The target is a fibronectin type III domain protein from Strongyloidea.

Target sequence: MLLIRLCPLIILTPGRPGPPTITAEGTDLTWSVRAYEPVIEYRIYYRPEKADEWNKYESIRASKGDNNGDDIWQHTVSLLPYLEAGVRYEVTVKARNALGWGSFARENLLIEIPADTRGL

Starting antibody Fv (heavy-chain residues prefixed H:, light-chain residues L:, target residues unprefixed, each chain numbered sequentially): VH: QVQLQQPGTELVKPGASVKLSCKASGYTSTLAAVHWVKQRPGQGLEWIGHINLSNGNTNYNEKFKRMATLTVDKSSSTAYMQLSSLTSEDSAVYYCAREEDGEDNDDIYWGQGTSVTVSS VL: EIQMTQTTSSLSASLGDRVTISCRASQDDAYVRNWYQQKPDGTVKLLIYYTSKLQSGVPSRFSGSGSGTDYSLTISNLEQEDIATYFCQQSDYDGSTFGGGTKLEIK

A model of the two together, with the target as the first chain:
């Protein structure tokens, strides 16, 4: 007789947020991250594609509305204020809660603002 | 490894301004923020604000927003806080603290503080 | 704005004692909770971050704990060098608040 055992996935201990999944649509960056303790902050890191190190970051305040009720926190920002048009960037995200920073997204995004974007 | 250098004392007349410096030495990260903290004699610590060194963005405690201005000179690795329209209530020790972006946790380094005396 | 309350402003203990310093946040929000030591000469040092994580170089006799609104710093085996004022802090990326401090003296 096979006993059906409850998967302990929901019981997994509170920890730092997981690695975000990041996507882009046009100039909007969206990420999703699993966290069982409330998320406080996201950091967006970006660099020109050939740079060796991350050279800028932006702090984004998390809000309770980011949690869709399944302990998946989601947020979207426009990249227009941060990126120069015509330059190809690598972009990543991490999140923190009261337990500390999680890891970066598993895969960076390569993104470029179209050169026909006006300078504002 | 990071050390913060602040002047020991400043003497200032009521109504004047003072510009306090916080110079970092050692190996420093460009992904950092500098915080400023006030402590009146015999009293606790009061957060004034911070500046993100990678992008120049500032955030202020509303109590200090009218009198404090935070800037940075990246070429000299020096953060500044200008305090304007000083009164005797502004006589205090002013600390800078540097928060450097870390993988798991941020690192925090404190200066030794500048003692500001406002008197006629 | 979040208030941080340390109801004990002064504490006296003997060498070798175990001391607990308490801090209460006015709200149970997801904020970072830190503990700082300020020596009599004014030197400030981070002891505990993220409620319970020991900063590098800090002796293991220091520990932090807490959840919700209630947080504490514990010093076991009190030593002479532990004469200081201890502050709790809550912060996020755009703001910070300190507790009023607890002055520790050794008899």
């Amino acid at each position: 007789m096979l006993l059906i055992r409850l998967c302990p996935l929901i019981i997994l201990t509170p920890g730092r947020p997981g690695p975000p999944t990041i996507t882009a649509e046009g100039t909007d960056l969206t990420w999703s991250v699993r966290a069982y303790e409330p998320v406080i902050e996201y950091r967006i890191y970006y660099r020109p594609e050939k740079a060796d190190e991350w050279n800028k970051y932006e702090s984004i305040r998390a809000s309770k509305g980011d949690n869709n009720g399944d302990d998946i926190w989601q947020h979207t920002v426009s990249l227009l204020p941060y990126l120069e048009a015509g330059v190809r960037y690598e972009v990543t995200v991490k999140a923190r809660n009261a337990l500390g920073w999680g890891s970066f997204a598993r895969e960076n995004l390569l993104i470029e603002i179209p050169a026909d974007t006006r300078g504002l | 490894q990071v050390q913060l250098q602040q002047p020991g004392t400043e003497l200032v007349k009521p109504g004047a301004s003072v510009k306090l410096s916080c110079k970092a030495s050692g190996y420093t990260s460009t992904l950092a923020a500098v915080h400023w903290v006030k402590q009146r004699p015999g009293q606790g610590l009061e957060w004034i604000g911070h500046i993100n060194l990678s992008n120049g963005n500032t955030n202020y405690n509303e109590k200090f927003k009218r009198m404090a201005t935070l800037t940075v000179d990246k070429s000299s690795s020096t953060a500044y806080m200008q305090l304007s329209s000083l009164t005797s209530e502004d006589s205090a020790v002013y600390y800078c603290a540097r928060e450097e972006d870390g993988e798991d946790n941020d690192d925090i380094y404190w200066g030794q503080g500048t003692s500001v005396t406002v008197s006629s | 704005e979040i208030q941080m309350t340390q109801t004990t402003s002064s504490l006296s203990a003997s060498l070798g004692d175990r001391v607990t310093i308490s801090c209460r946040a006015s709200q149970d929000d997801a904020y970072v909770r830190n503990w700082y030591q300020q020596k009599p000469d004014g030197t400030v040092k981070l002891l505990i971050y993220y409620t319970s994580k020991l900063q590098s170089g800090v002796p293991s006799r220091f520990s932090g704990s807490g959840s919700g609104t209630d947080y504490s710093l514990t010093i076991s085996n009190l030593e002479q060098e532990d004469i200081a004022t201890y502050f709790c802090q809550q912060s996020d990326y755009d703001g910070s608040t300190f507790g009023g401090g607890t002055k520790l003296e050794i008899k």

All structures and binding outcomes are computed predictions, untested by experiment.

The first mutant is H:S54Y, in CDR-H2, where the serine rests against Lys56 and Tyr57 on a target strand and hydrogen-bonds to the Tyr57 backbone. Predicted binding deteriorates sharply versus the starting design, which remains the running best. The tyrosine keeps only the Lys56 contact, and H:Asn52 also loses its packing on Tyr57. The ring is probably too large to fit where the serine hydroxyl meets the backbone.

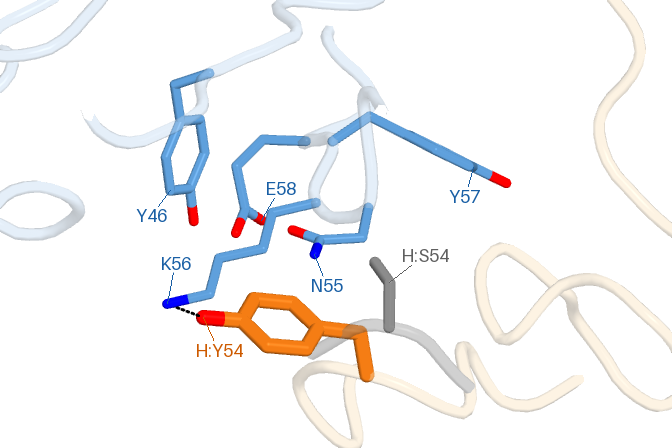
H:S54Y near target Lys56 and Tyr57, with the old side chain gray, the new one orange and target residues blue. Here and below, any dashes link polar atoms that lie close in one sampled model; a bond that most other predictions lack is treated as absent in the text.

Next, H:D106Y replaces a CDR-H3 aspartate that forms a salt bridge with Arg43 and a hydrogen bond with Trp101. Predicted binding is essentially unaffected, and the aspartate stays. The tyrosine finds no lasting partner, and the backbone bond between H:Asp104 and Trp101 disappears. These losses do not explain the neutral result, though H:Asp101, which also pairs with Arg43, may compensate.

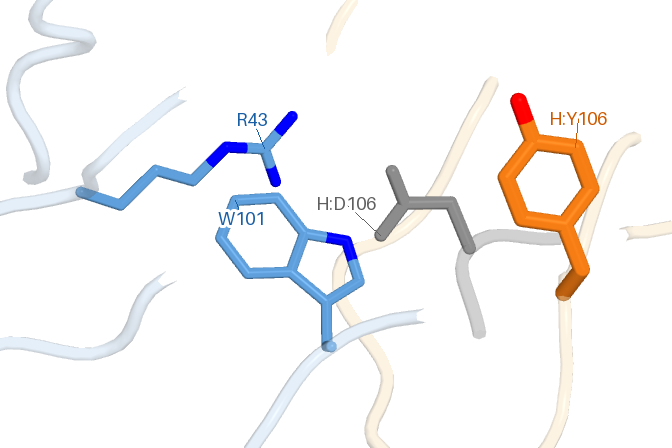
H:D106Y with target Arg43 and Trp101.

H:D104E lengthens a CDR-H3 side chain that lies against Arg16 and pairs with its charge, while the residue's backbone bonds to that of Trp101. The change is predicted to be beneficial, and this mutant becomes the running best. Glutamate makes the same contacts. Its extra methylene may ease the reach to the loop bearing Arg16, but the contacts themselves show no cause for the gain.

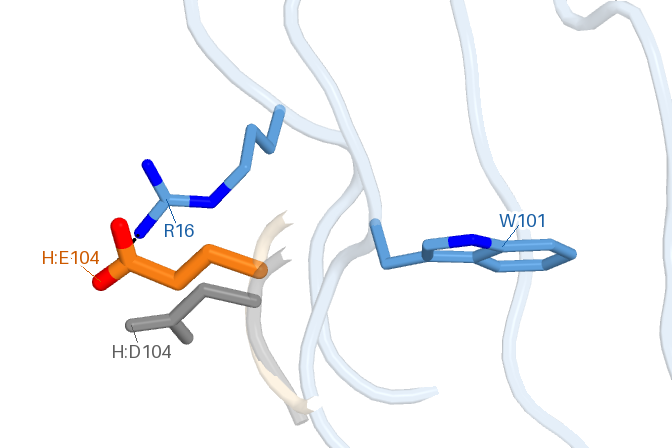
H:D104E with target Arg16 and Trp101.

H:E103D shortens the neighboring acid, which only grazes Lys94, Trp101 and Gly102. Modelled target engagement is comparable to the running best, and the change is dropped. Aspartate is just as peripheral, although a hydrogen bond appears elsewhere, between H:Asn57 and Glu58. Side-chain length probably matters little with so slight a contact.

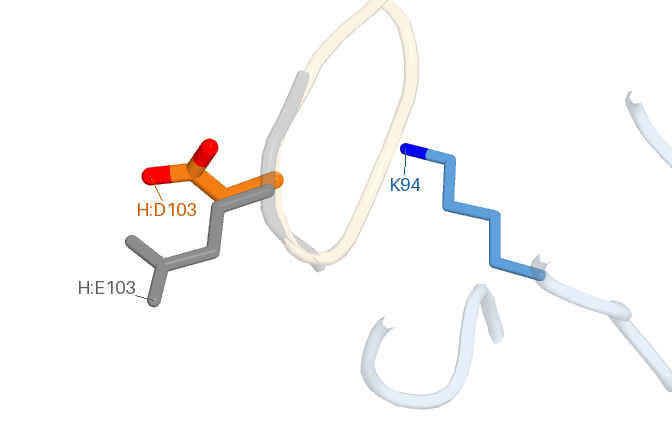
H:E103D with target Lys94.

In CDR-H2, H:N52W replaces an asparagine that sits against Tyr57 and, in the running best, hydrogen-bonds to its backbone. This mutant is predicted to bind much worse and is discarded. Tryptophan contacts Tyr57 and Ser59, but the backbone bonds from both this position and H:Asn55 are gone, and H:Glu104 parts from Arg16. The bulky indole likely pushes the loop off the strand and shifts the wider interface.

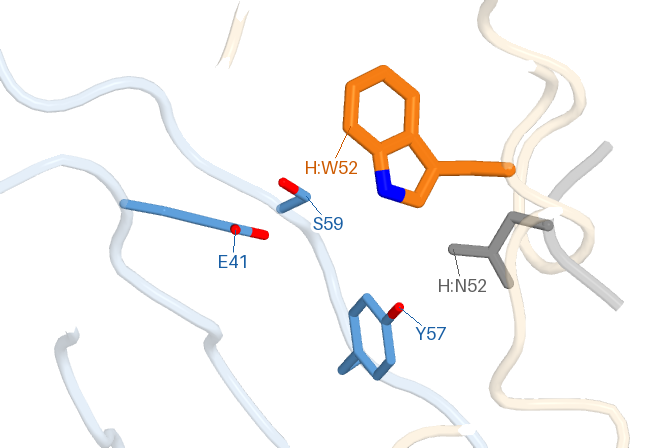
H:N52W with target Glu41, Tyr57 and Ser59.

The light-chain change L:V32Q affects a CDR-L1 valine in marginal contact with Ile40 and Arg96. Predicted binding holds steady versus the running best, so valine is retained. Glutamine hydrogen-bonds to Arg96, and CDR-H2 gains bonds to Lys56 and Glu58. However, L:Tyr50 loses contact with Leu99 and L:Tyr93 with Glu41, so the gains and losses may cancel.

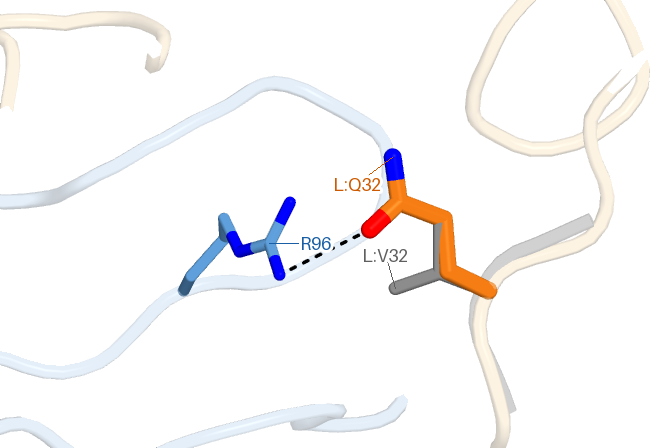
L:V32Q with target Arg96, the old binder superimposed on the new pose.

L:Y50H is examined next, at a CDR-L2 tyrosine that covers the target loop at Ala98, Leu99 and Gly100. Computed binding is little altered, and the change is not kept. Histidine still lies on Ala98 and Gly100 but no longer reaches Leu99. A smaller flat ring appears sufficient for this stretch of loop.

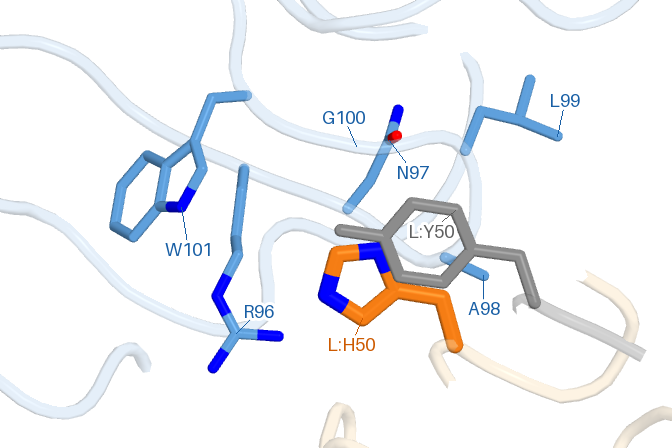
L:Y50H with the target segment from Arg96 to Trp101.

Also in CDR-L2, L:K53L removes a lysine that hydrogen-bonds to the Leu99 backbone but sits close to the like charge of Arg16. The predicted effect is detrimental, and the lysine stays. Leucine cannot donate a side-chain hydrogen bond and only brushes Leu99, while L:Tyr50 loses its contact with Gly100. The backbone bond seems to be worth more than relief from the charge repulsion.

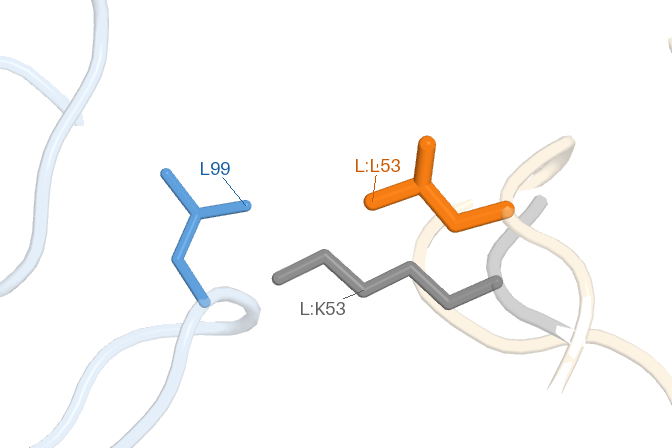
L:K53L with target Leu99, the old binder superimposed on the new pose.

L:Y93V replaces a CDR-L3 tyrosine lying across the strand residues Glu41, Ser59 and Arg61. Modelled target engagement improves, and this mutant, which also carries H:D104E, becomes the running best. Valine contacts the same residues, so no new partner accounts for the improvement. A compact, branched side chain may simply fit this surface more easily than a large ring.

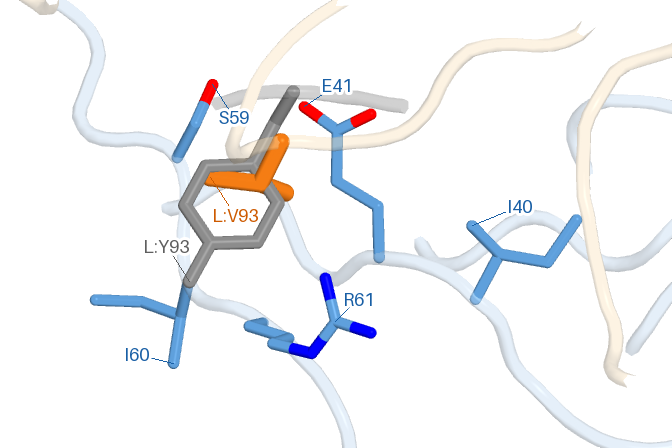
L:Y93V with target Glu41, Ser59 and Arg61.

In CDR-H1, H:L31H alters a leucine nestled among Tyr45, Trp54, Asn55, Lys56 and Tyr57. The mutant is predicted to bind far more weakly than the running best and is set aside. Histidine hydrogen-bonds to the backbone of Trp54 and Asn55 but gives up Tyr45 and Lys56. Nearby, H:Asn52 loses its hold on Tyr57 and H:Ser54 its packing on Lys56. This aromatic-rich patch probably needs leucine's shape and hydrophobicity, which the new polar bonds do not replace.

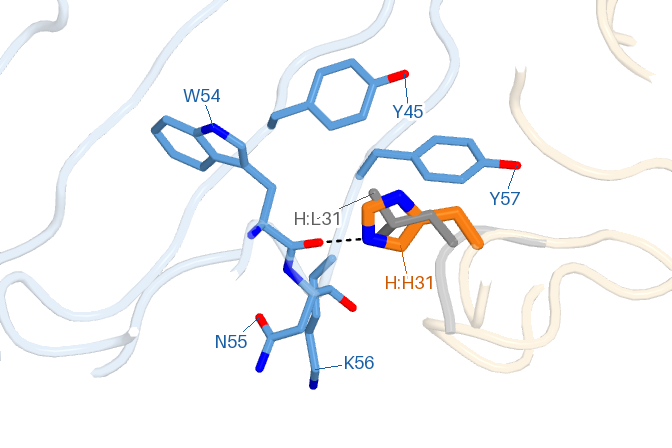
H:L31H with target Tyr45 and the segment from Trp54 to Tyr57.

L:A30T enlarges a CDR-L1 alanine that rests on Pro38 and Ile40. Predicted binding stays level with the running best, and alanine is kept. Threonine makes no persistent contact with the target, which suggests that this small hydrophobic contact contributes little.

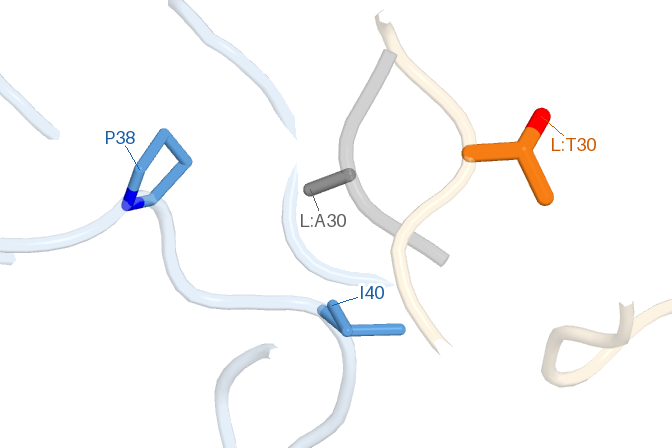
L:A30T with target Pro38 and Ile40.

L:D94Y targets a CDR-L3 aspartate that lies against Arg61 and forms a salt bridge with it. Predicted binding is largely unchanged, and the change is not carried forward. Tyrosine keeps the packing without the charge pair. An aromatic ring can interact favorably with arginine, which may offset the loss, and L:Asp92 offers another acid nearby.

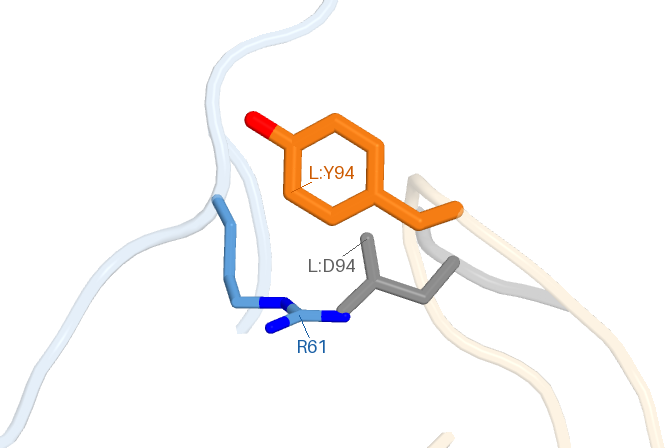
L:D94Y with target Arg61.

H:E104D restores the original aspartate in place of the glutamate that lies along Arg16, pairs with its charge and shares a backbone bond with Trp101. The predicted effect is inconsequential, so glutamate remains. Aspartate keeps the salt bridge and backbone bond but loses the packing on Arg16. With L:Val93 present, either acid appears adequate, so the earlier advantage of glutamate may be modest or depend on context.

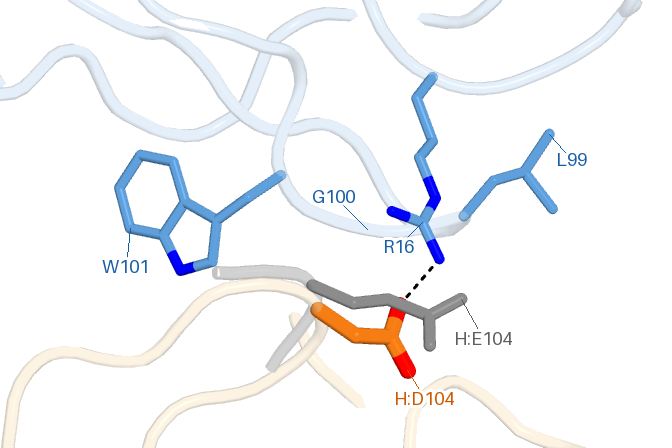
H:E104D with target Arg16 and the loop from Leu99 to Trp101.

L:Y31F removes the hydroxyl from a CDR-L1 tyrosine that skims Ile40, Arg61 and Ala98. Modelled engagement is similar to the running best, and tyrosine is retained. Phenylalanine remains in light contact with Ile40 and Ala98 but not Arg61, so the hydroxyl seems dispensable.

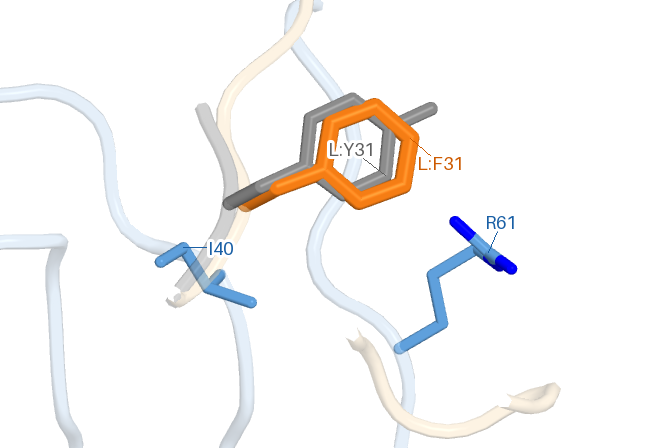
L:Y31F with target Ile40 and Arg61.

The best design overall is H:D104E/L:Y93V. Its interface is modelled with confidence, and it is predicted to bind far better than the starting design.

Final sequence: VH: QVQLQQPGTELVKPGASVKLSCKASGYTSTLAAVHWVKQRPGQGLEWIGHINLSNGNTNYNEKFKRMATLTVDKSSSTAYMQLSSLTSEDSAVYYCAREEDGEENDDIYWGQGTSVTVSS VL: EIQMTQTTSSLSASLGDRVTISCRASQDDAYVRNWYQQKPDGTVKLLIYYTSKLQSGVPSRFSGSGSGTDYSLTISNLEQEDIATYFCQQSDVDGSTFGGGTKLEIK

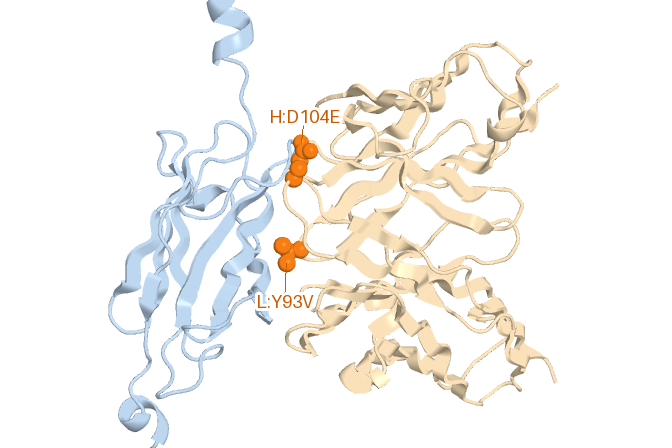
The final complex, with the target pale blue, the binder pale orange and the side chains changed by H:D104E/L:Y93V as orange spheres.

The predictions favor a close fit to the target around Trp54 to Glu58, where binder changes cost the most. H:Leu31 supplies an aliphatic side chain for the patch that includes Tyr45, while the small polar H:Asn52, H:Ser54 and H:Asn55 bond to the Tyr57 backbone. Large aromatics at H:52 and H:54, and histidine at H:31, are best avoided.

On the light chain, the predictions favor a hydrogen-bond donor such as L:Lys53 for the Leu99 backbone over a hydrophobic leucine. They also favor a compact valine at L:93 against Glu41, Ser59 and Arg61. Either tyrosine or histidine serves at L:50, over Ala98 and Gly100.

The target's basic residues are met by acids. H:Glu104 pairs with Arg16, H:Asp101 with Arg43 and Lys94, and H:Asp106 with Arg43 and Arg96, while L:Asp92 and L:Asp94 pair with Arg61 and L:Asp29 with Lys64. Not every pair is needed, since H:106 and L:94 each tolerate tyrosine, and H:Asp101, L:Asp92 and L:Asp29 remain untested. Changes at the margins, at H:103 and L:30 to L:32, make little predicted difference. Above all, the predictions favor preserving the existing fit and backbone hydrogen bonds over adding contacts that displace them.